Q: The target is a bacterial 4Fe-4S ferredoxin-type domain-containing protein.

Target sequence: MKILQTKPDMCTECHACEDACSFTLFKEEDREKAALRIGEFDPGTGMVAMTTCDQCGECIDLCPAEAIYRDQGGIVMINKDECVGCYACVGFCPRGAMFMHHHLLEPFKCTSCGACAEACPSGAVSLEEVPLEGVS

Starting minibinder: QEPFIRNMFRIMYEKIEAEPDYYKAEEMAEESLRKLKKVKKVFSGFPESLSEAANEFSYFIYEKLGDVEIAERILELSIAFLQ

Structure prediction before any mutation:
């Protein structure tokens, strides 16, 4: 499966990845609708905090509506028609990469589309092939 | 799973209450109704808790939006959850 990889020491805090993501998912440049987050530069580490989904699938078995599944590529997806909006997956995501927005009743997450990687000028975000493995 | 029922309704309540545009709040109420039509299967082990929470939500929809039709449909679901 193809998942996002990050290099926090290469991030320039331009937020172009968030703009590209929100536009891809919702046709809006609204960073609160982006399925990744660029945080603040930490001068102690020389790094920018970067929150991305690693497609671990912890949310799949947690979902009481069984609305979360893996597609053929191994990417974790939310079936909006089956989602009941309980937000358990937001509260229990181990990376904090399951998101909510005040205009949406369903949570949303990264679909591994790669738009953020194409928008990133420094390569701090890239889309890379990894083996299909279960969460452990 | 009973805590997920309370959290689901709390989030629906909070998003609709916080929305200043009446028409957008109505759209959220309609979407909430669609989701509630599916929850009996999802939370089948907790019919009384589901019914009580849906009943409280129907009252909120009536008071906040004045939408008697949506509120009445939600109330009908709250009764149906006990069956």
């Amino acid at each position: 499966m193809k998942i996002l990889q990050t290099k926090p020491d290469m991030c320039t805090e331009c937020h172009a990845c968030e703009d590209a993501c929100s536009f891809t998912l919702f046709k809006e440049e609204d960073r609160e609708k982006a399925a990744l987050r660029i945080g603040e530069f930490d001068p102690g580490t020389g790094m920018v905090a970067m929150t991305t989904c690693d497609q671990c699938g912890e949310c799949i078995d947690l979902c009481p509506a069984e609305a979360i599944y893996r597609d053929q590529g191994g990417i974790v997806m939310i079936n909006k028609d089956e989602c009941v909006g309980c937000y358990a997956c937001v509260g229990f995501c181990p990376r904090g990469a399951m998101f909510m927005h005040h205009h949406l009743l369903e949570p949303f997450k990264c679909t591994s589309c790669g738009a953020c990687a194409e928008a990133c000028p420094s390569g701090a975000v890239s889309l890379e092939e990894v083996p299909l493995e279960g969460v452990s | 799973q009973e805590p997920f029922i309370r959290n689901m309704f709390r989030i629906m309540y909070e998003k609709i209450e916080a929305e200043p545009d009446y028409y957008k709040a109505e759209e959220m109420a309609e979407e909430s109704l669609r989701k509630l039509k599916k929850v009996k299967k999802v939370f089948s082990g907790f019919p009384e808790s589901l019914s009580e929470a849906a009943n409280e939500f129907s009252y909120f929809i009536y008071e906040k939006l004045g939408d008697v039709e949506i509120a009445e449909r939600i109330l009908e679901l709250s009764i149906a959850f006990l069956q």

A: All structures and binding effects here are computed, not measured.

Q: In the binder's first helix, F4 rests on the target's P64, A88 and F92, and I11 on its Y87. Would F4A+I11Y hurt the predicted grip on the target?

A: No, binding should hold steady. The binder shifts, with A4 meeting the target's C86 and Y11 its L105. Binder N7 loses its hydrogen bond to the C86 backbone, while binder V42 gains contact with V84 and C86. Gains may offset losses, and the starting sequence remains the working design.

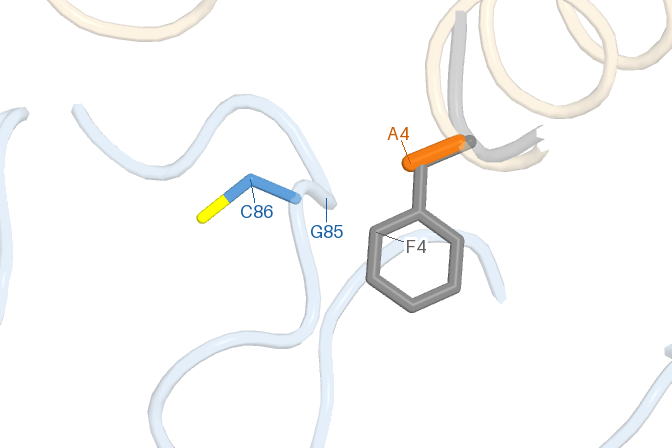
F4A near target G85 and C86, with the old binder laid onto the new pose, the old side chain gray, the new one orange and target residues blue. Throughout, dashed lines are the polar contacts of just the one model drawn; the description keeps to bonds found in a majority of the models.

Q: Binder E19, in a loop, hydrogen-bonds to the target's H103. Where does E19P stand relative to the working design?

A: Behind it, by prediction, and with no reliable placement on the target. Proline cannot form that side-chain bond and restricts the backbone, either of which could matter.

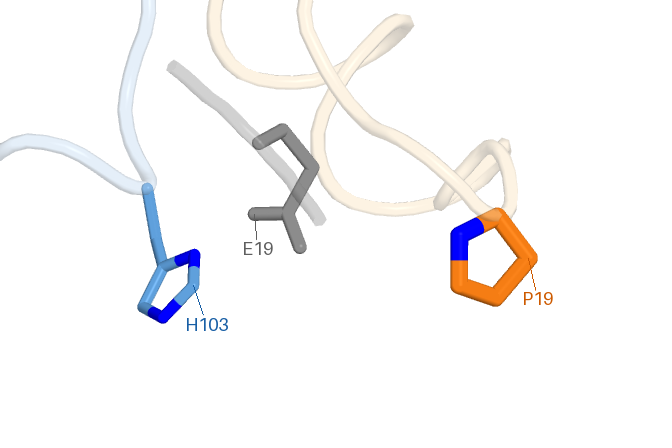
E19P near target H103, with the mutant laid onto the earlier design's pose.

Q: V39, in the binder's third helix, touches the target's V84. Does modelled binding get worse or better with V39F?

A: Worse, most likely. No convincing binding position emerges, perhaps because an aromatic ring needs more room than this spot offers.

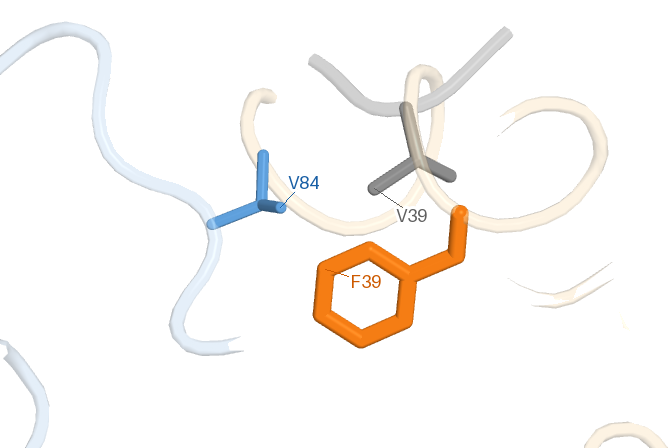
V39F beside target V84.

Q: M8, in the binder's first helix, lies along the target's V84, G85 and C86. After M8L, does the binder bind more or less avidly in the model?

A: Apparently neither. Leucine covers the same stretch, though binder M28 loses contact with the target's H103. A similarly sized nonpolar side chain seems to serve equally well. Methionine stays.

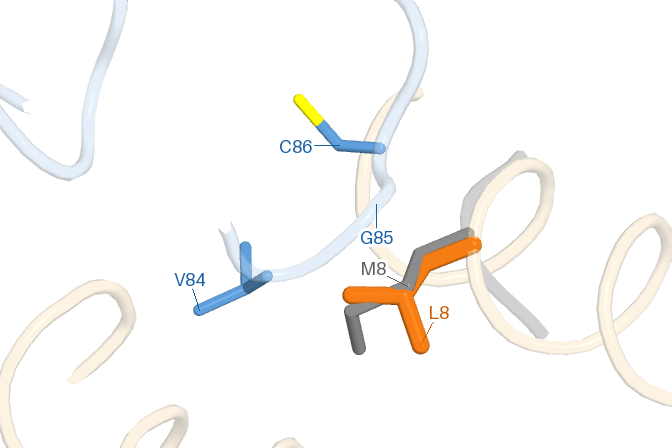
M8L with target V84, G85 and C86.

Q: Binder P3, in the first helix, has no lasting target contact, while V39 touches the target's V84. Would P3E+V39R hurt the grip?

A: Yes, it is predicted to weaken binding, and the binder's placement becomes uncertain. A long, charged arginine may fit poorly against nonpolar V84, but P3E could also contribute.

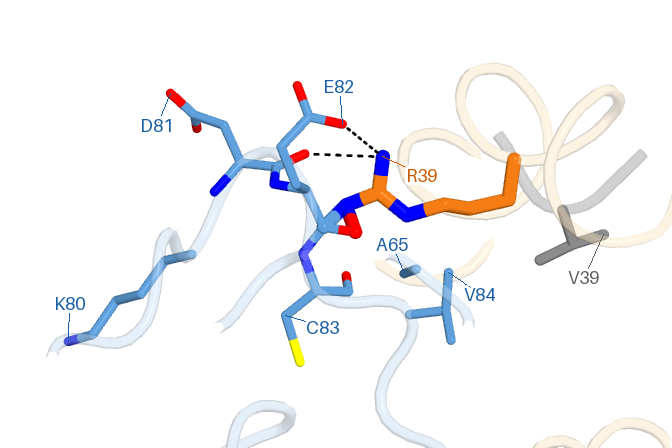
V39R with target A65 and K80 through V84.

Q: K24, in the binder's second helix, grazes the target's H103, and S32, in the third, grazes its L105. Where does K24H+S32I stand?

A: Ahead, in the predictions, so it becomes the working design. H24 makes no consistent contact, but I32 settles against L105, and binder A18 meets the target's H102. Isoleucine is a natural nonpolar partner for leucine, although the gain belongs to the pair of mutations.

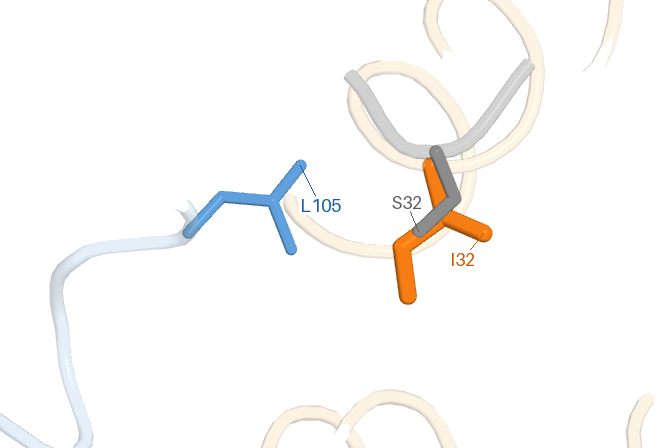
S32I beside target L105.

Q: K35, in the binder's third helix, hydrogen-bonds to the backbone of target K80 and C83, lies against L105 and forms a salt bridge with E106. Does modelled binding get worse or better with K35N?

A: Worse, most likely. Asparagine bonds to the V84 backbone and still touches L105, but the salt bridge and the original backbone bonds disappear, and binder I32 comes off L105. Lysine's reach and positive charge probably suit this acidic spot.

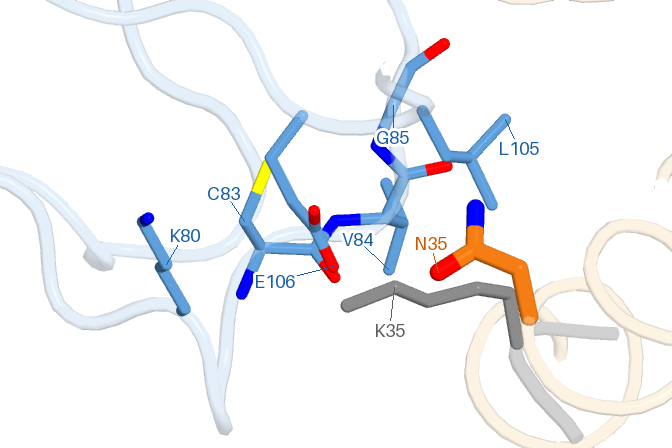
K35N with target K80, C83, V84, G85, L105 and E106.

Q: The binder's terminal Q1 brushes the target's P64, and E19 bonds to its H103. After Q1E+E19R, is predicted binding more or less avid?

A: Less avid, it seems. Neither new residue keeps a target contact, and the binder shifts, taking its M8 off the target's V84 and C86. Losing the acidic partner for H103 is a plausible cause, though the mutations are not separated.

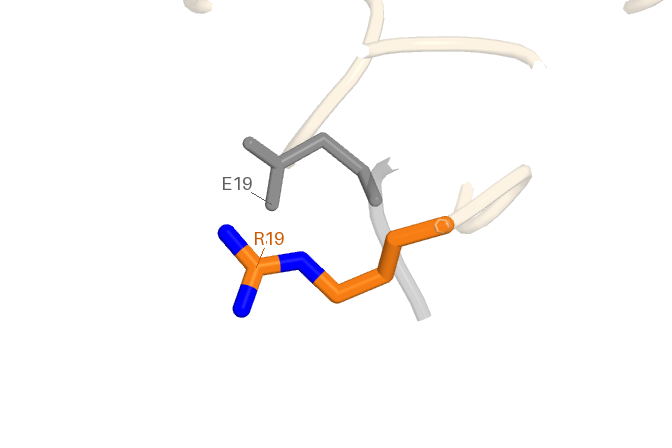
E19R, with the old binder laid onto the new pose and no target residue close enough to draw.

Q: Would E19D alone, shortening the loop residue that bonds to the target's H103, hurt the grip?

A: No, it is predicted to improve it, and it joins the working design. Aspartate keeps the hydrogen bond and also nestles against H103. Binder Y22 now touches that histidine and bonds to its backbone, while binder K15 bonds to the target's Y87. The shorter acid may let the loop sit closer.

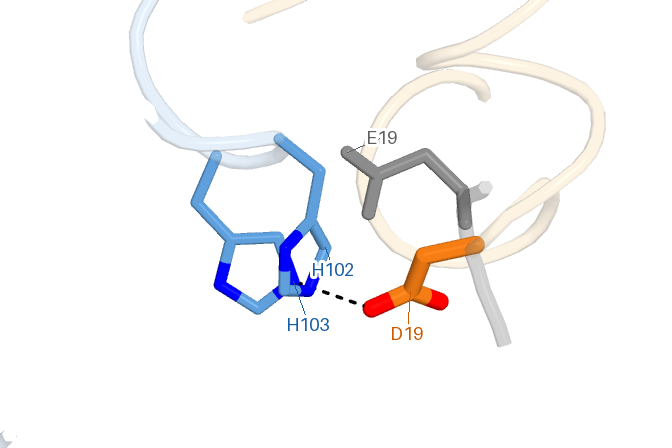
E19D with target H102 and H103.

Q: E31, in the binder's third helix, now touches the target's L105 and sits near the like-charged E106. Where does E31F stand?

A: Behind the working design, as computed. Phenylalanine contacts L105 and removes the like-charge pairing, but binder I32 and K35 both lose their contact with L105. The ring may displace useful neighbors.

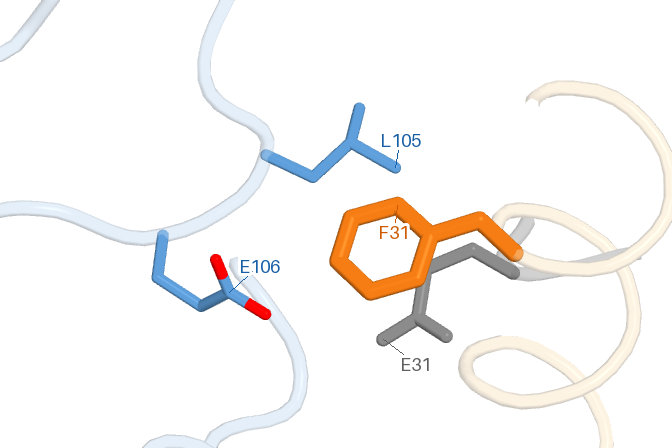
E31F with target L105 and E106.

Q: Back at binder V39, against the target's V84, does modelled binding get worse or better with V39A?

A: Much better, most likely, and the mutation is kept. Alanine only skims V84, yet binder Y23 gains contact with the target's L105 and binder K38 with its E82. A small side chain probably lets the helix seat more closely, which would also fit the setbacks with phenylalanine and arginine.

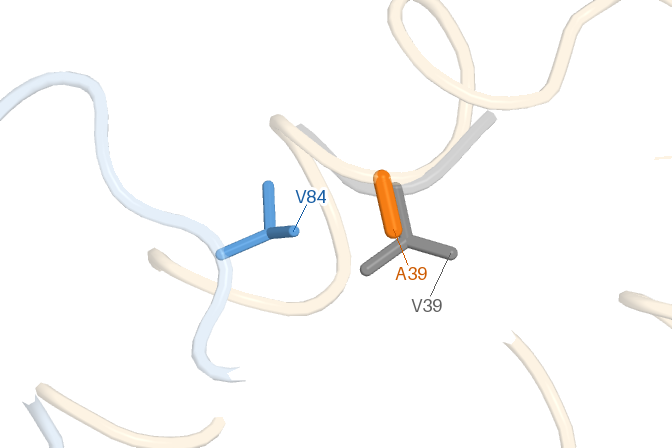
V39A beside target V84.

Q: I70, in the binder's fifth helix, makes no regular target contact. After I70L, is predicted binding more or less avid?

A: Apparently neither. Leucine also stays clear of the target, so this conservative swap has little to act on. It is not adopted.

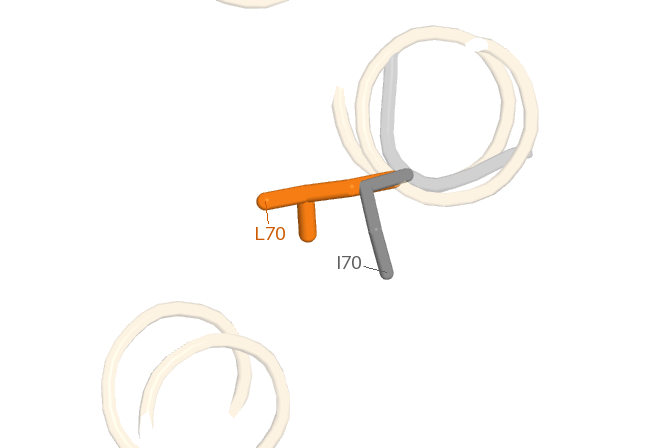
I70L, with no target residue close enough to draw.

Q: Binder R6, in the first helix, and K64, in the fourth, have no steady hold on the target. Would R6K+K64R hurt the grip?

A: Yes, it should weaken binding. Neither replacement engages the target, but binder D19, Y22 and Y23 lose contacts around its H102 and H103. The contacts do not explain how these charge-preserving swaps cause that.

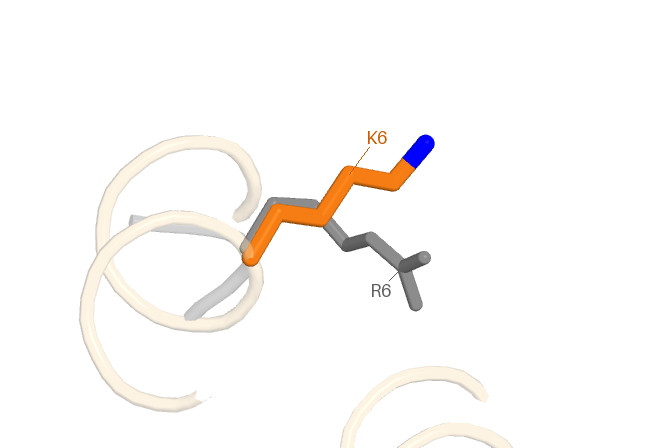
R6K, with no target residue near enough to show.

Q: Binder A39 skims the target's V84. Where does A39M stand?

A: Far behind the working design, by prediction. Methionine makes fuller contact with V84, while binder F4 loses the target's C86. Even a flexible nonpolar chain seems too large here, so more local contact need not mean a better overall fit.

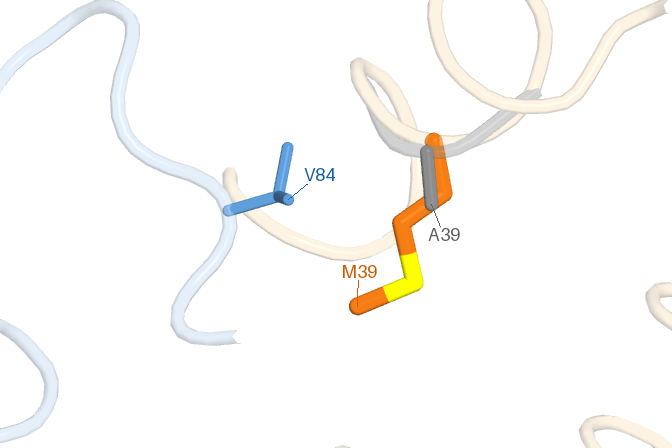
A39M beside target V84.

Q: Binder F4 now rests on the target's L62, P64, C86 and A88. Does modelled binding get worse or better with F4Y?

A: Most likely neither. Tyrosine keeps P64 and A88 but gives up L62 and C86. Along with the earlier alanine mutant, this suggests a tolerant position. Phenylalanine stays.

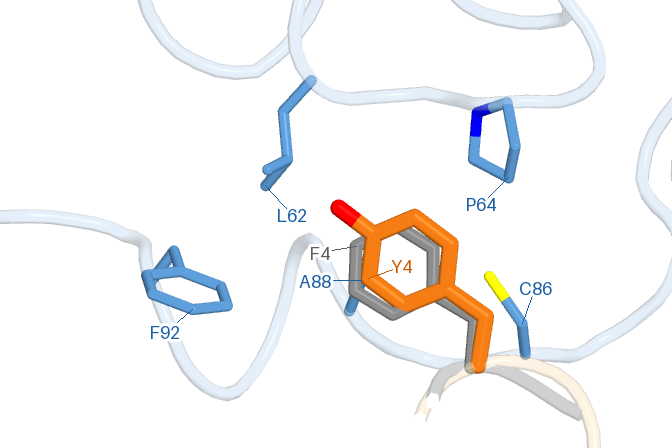
F4Y with target L62, P64, C86, A88 and F92.

Q: Neither binder P3 nor H24 has a lasting target contact. After P3Q+H24K, is predicted binding more or less avid?

A: It looks unchanged, and the pair is not kept. Both new residues stay off the target, whose H102 trades contact with binder Y23 for A18. Restoring lysine without apparent cost hints that S32I drove the earlier paired gain, though P3Q clouds the comparison.

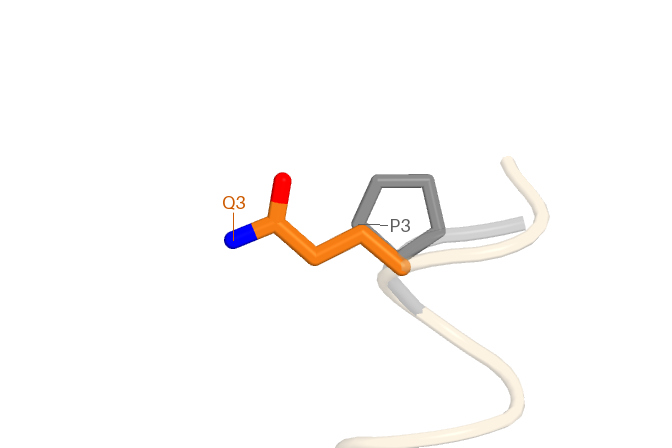
P3Q, with no target residue close enough to draw.

Q: Would P3Q+R6K, at first-helix binder positions that lack steady target contacts, hurt the grip?

A: Yes, it is predicted to weaken binding greatly. The new residues remain out of contact, yet binder Y23 lets go of the target's H102, and D19 no longer lies against H103. R6K is shared with the earlier mutant that disturbed this region, making it a suspect, but it never appears alone and the mechanism is unclear.

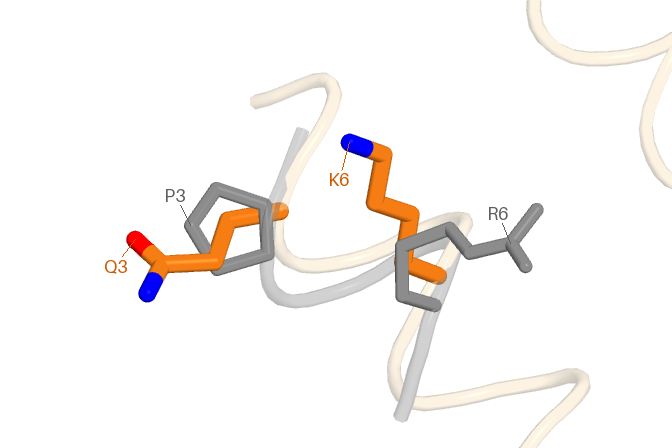
P3Q+R6K, with no target residue near enough to show.

Q: F43, in the binder's third helix, sits against the target's P64 and V84. Where does F43Y stand?

A: Far behind, in the model. Tyrosine only brushes P64, V84 and C86, while binder F4 loses P64 and binder I11 loses the target's M100. The added hydroxyl probably finds neither room nor a polar partner in this nonpolar patch.

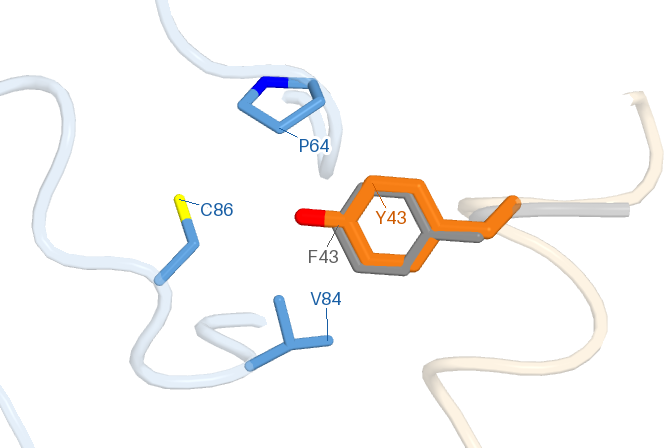
F43Y with target P64, V84 and C86.

Q: K15, in the binder's first helix, touches the target's Y87 and H102 and hydrogen-bonds to the backbone of H101 and L104. Does modelled binding get worse or better with K15V?

A: Most likely neither. Valine gives up those bonds but lies against H102, H103 and L105, so nonpolar contact may compensate. Lysine stays.

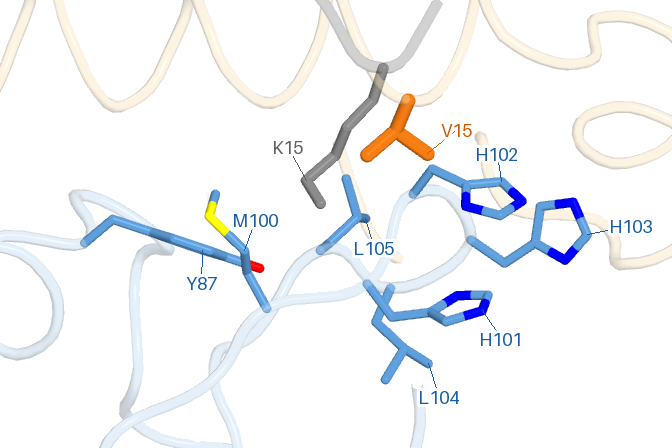
K15V with target Y87 and M100 through L105.

Q: Which design comes out best overall?

A: The one carrying E19D+K24H+S32I+V39A. It is predicted to bind far better than the start, with a confidently modelled interface.

Final sequence: QEPFIRNMFRIMYEKIEADPDYYHAEEMAEEILRKLKKAKKVFSGFPESLSEAANEFSYFIYEKLGDVEIAERILELSIAFLQ

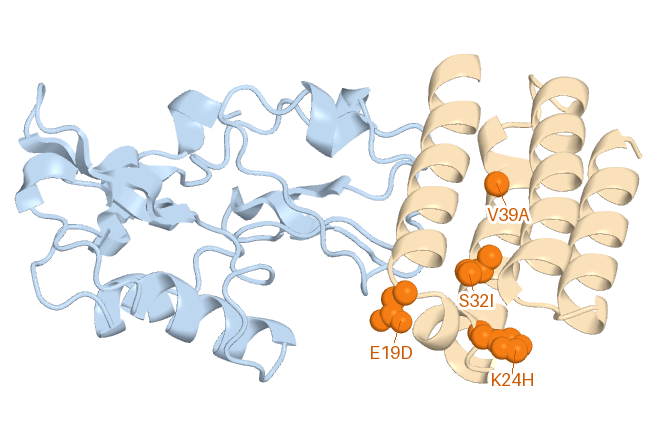
The final complex, with the target pale blue, the binder pale orange and side chains that differ from the start as orange spheres.

Q: What does this target want from a binder?

A: The predictions favor a close nonpolar fit over the target's P64 and V84 through A88. Binder F4, M8, I11, V42 and F43 supply it, with N7 bonding to the C86 backbone. Position 43 prefers phenylalanine to tyrosine, and position 39 does best with a small alanine. Positions 4 and 8 are more forgiving.

Around the target's H102 to L105, the models favor a short acid at binder position 19, supported by Y22 and Y23, and probably a nonpolar residue at 32. Position 15 accepts lysine or valine. Binder K35 and K38 form salt bridges with the target's E106 and E82, and the long, positive side chain at 35 appears worth keeping.

The predictions argue against bulk at binder position 39, tyrosine at 43, phenylalanine at 31, asparagine at 35 and giving up the acid at 19. They also suggest caution with R6, since residues that never steadily touch the target may still influence the fit.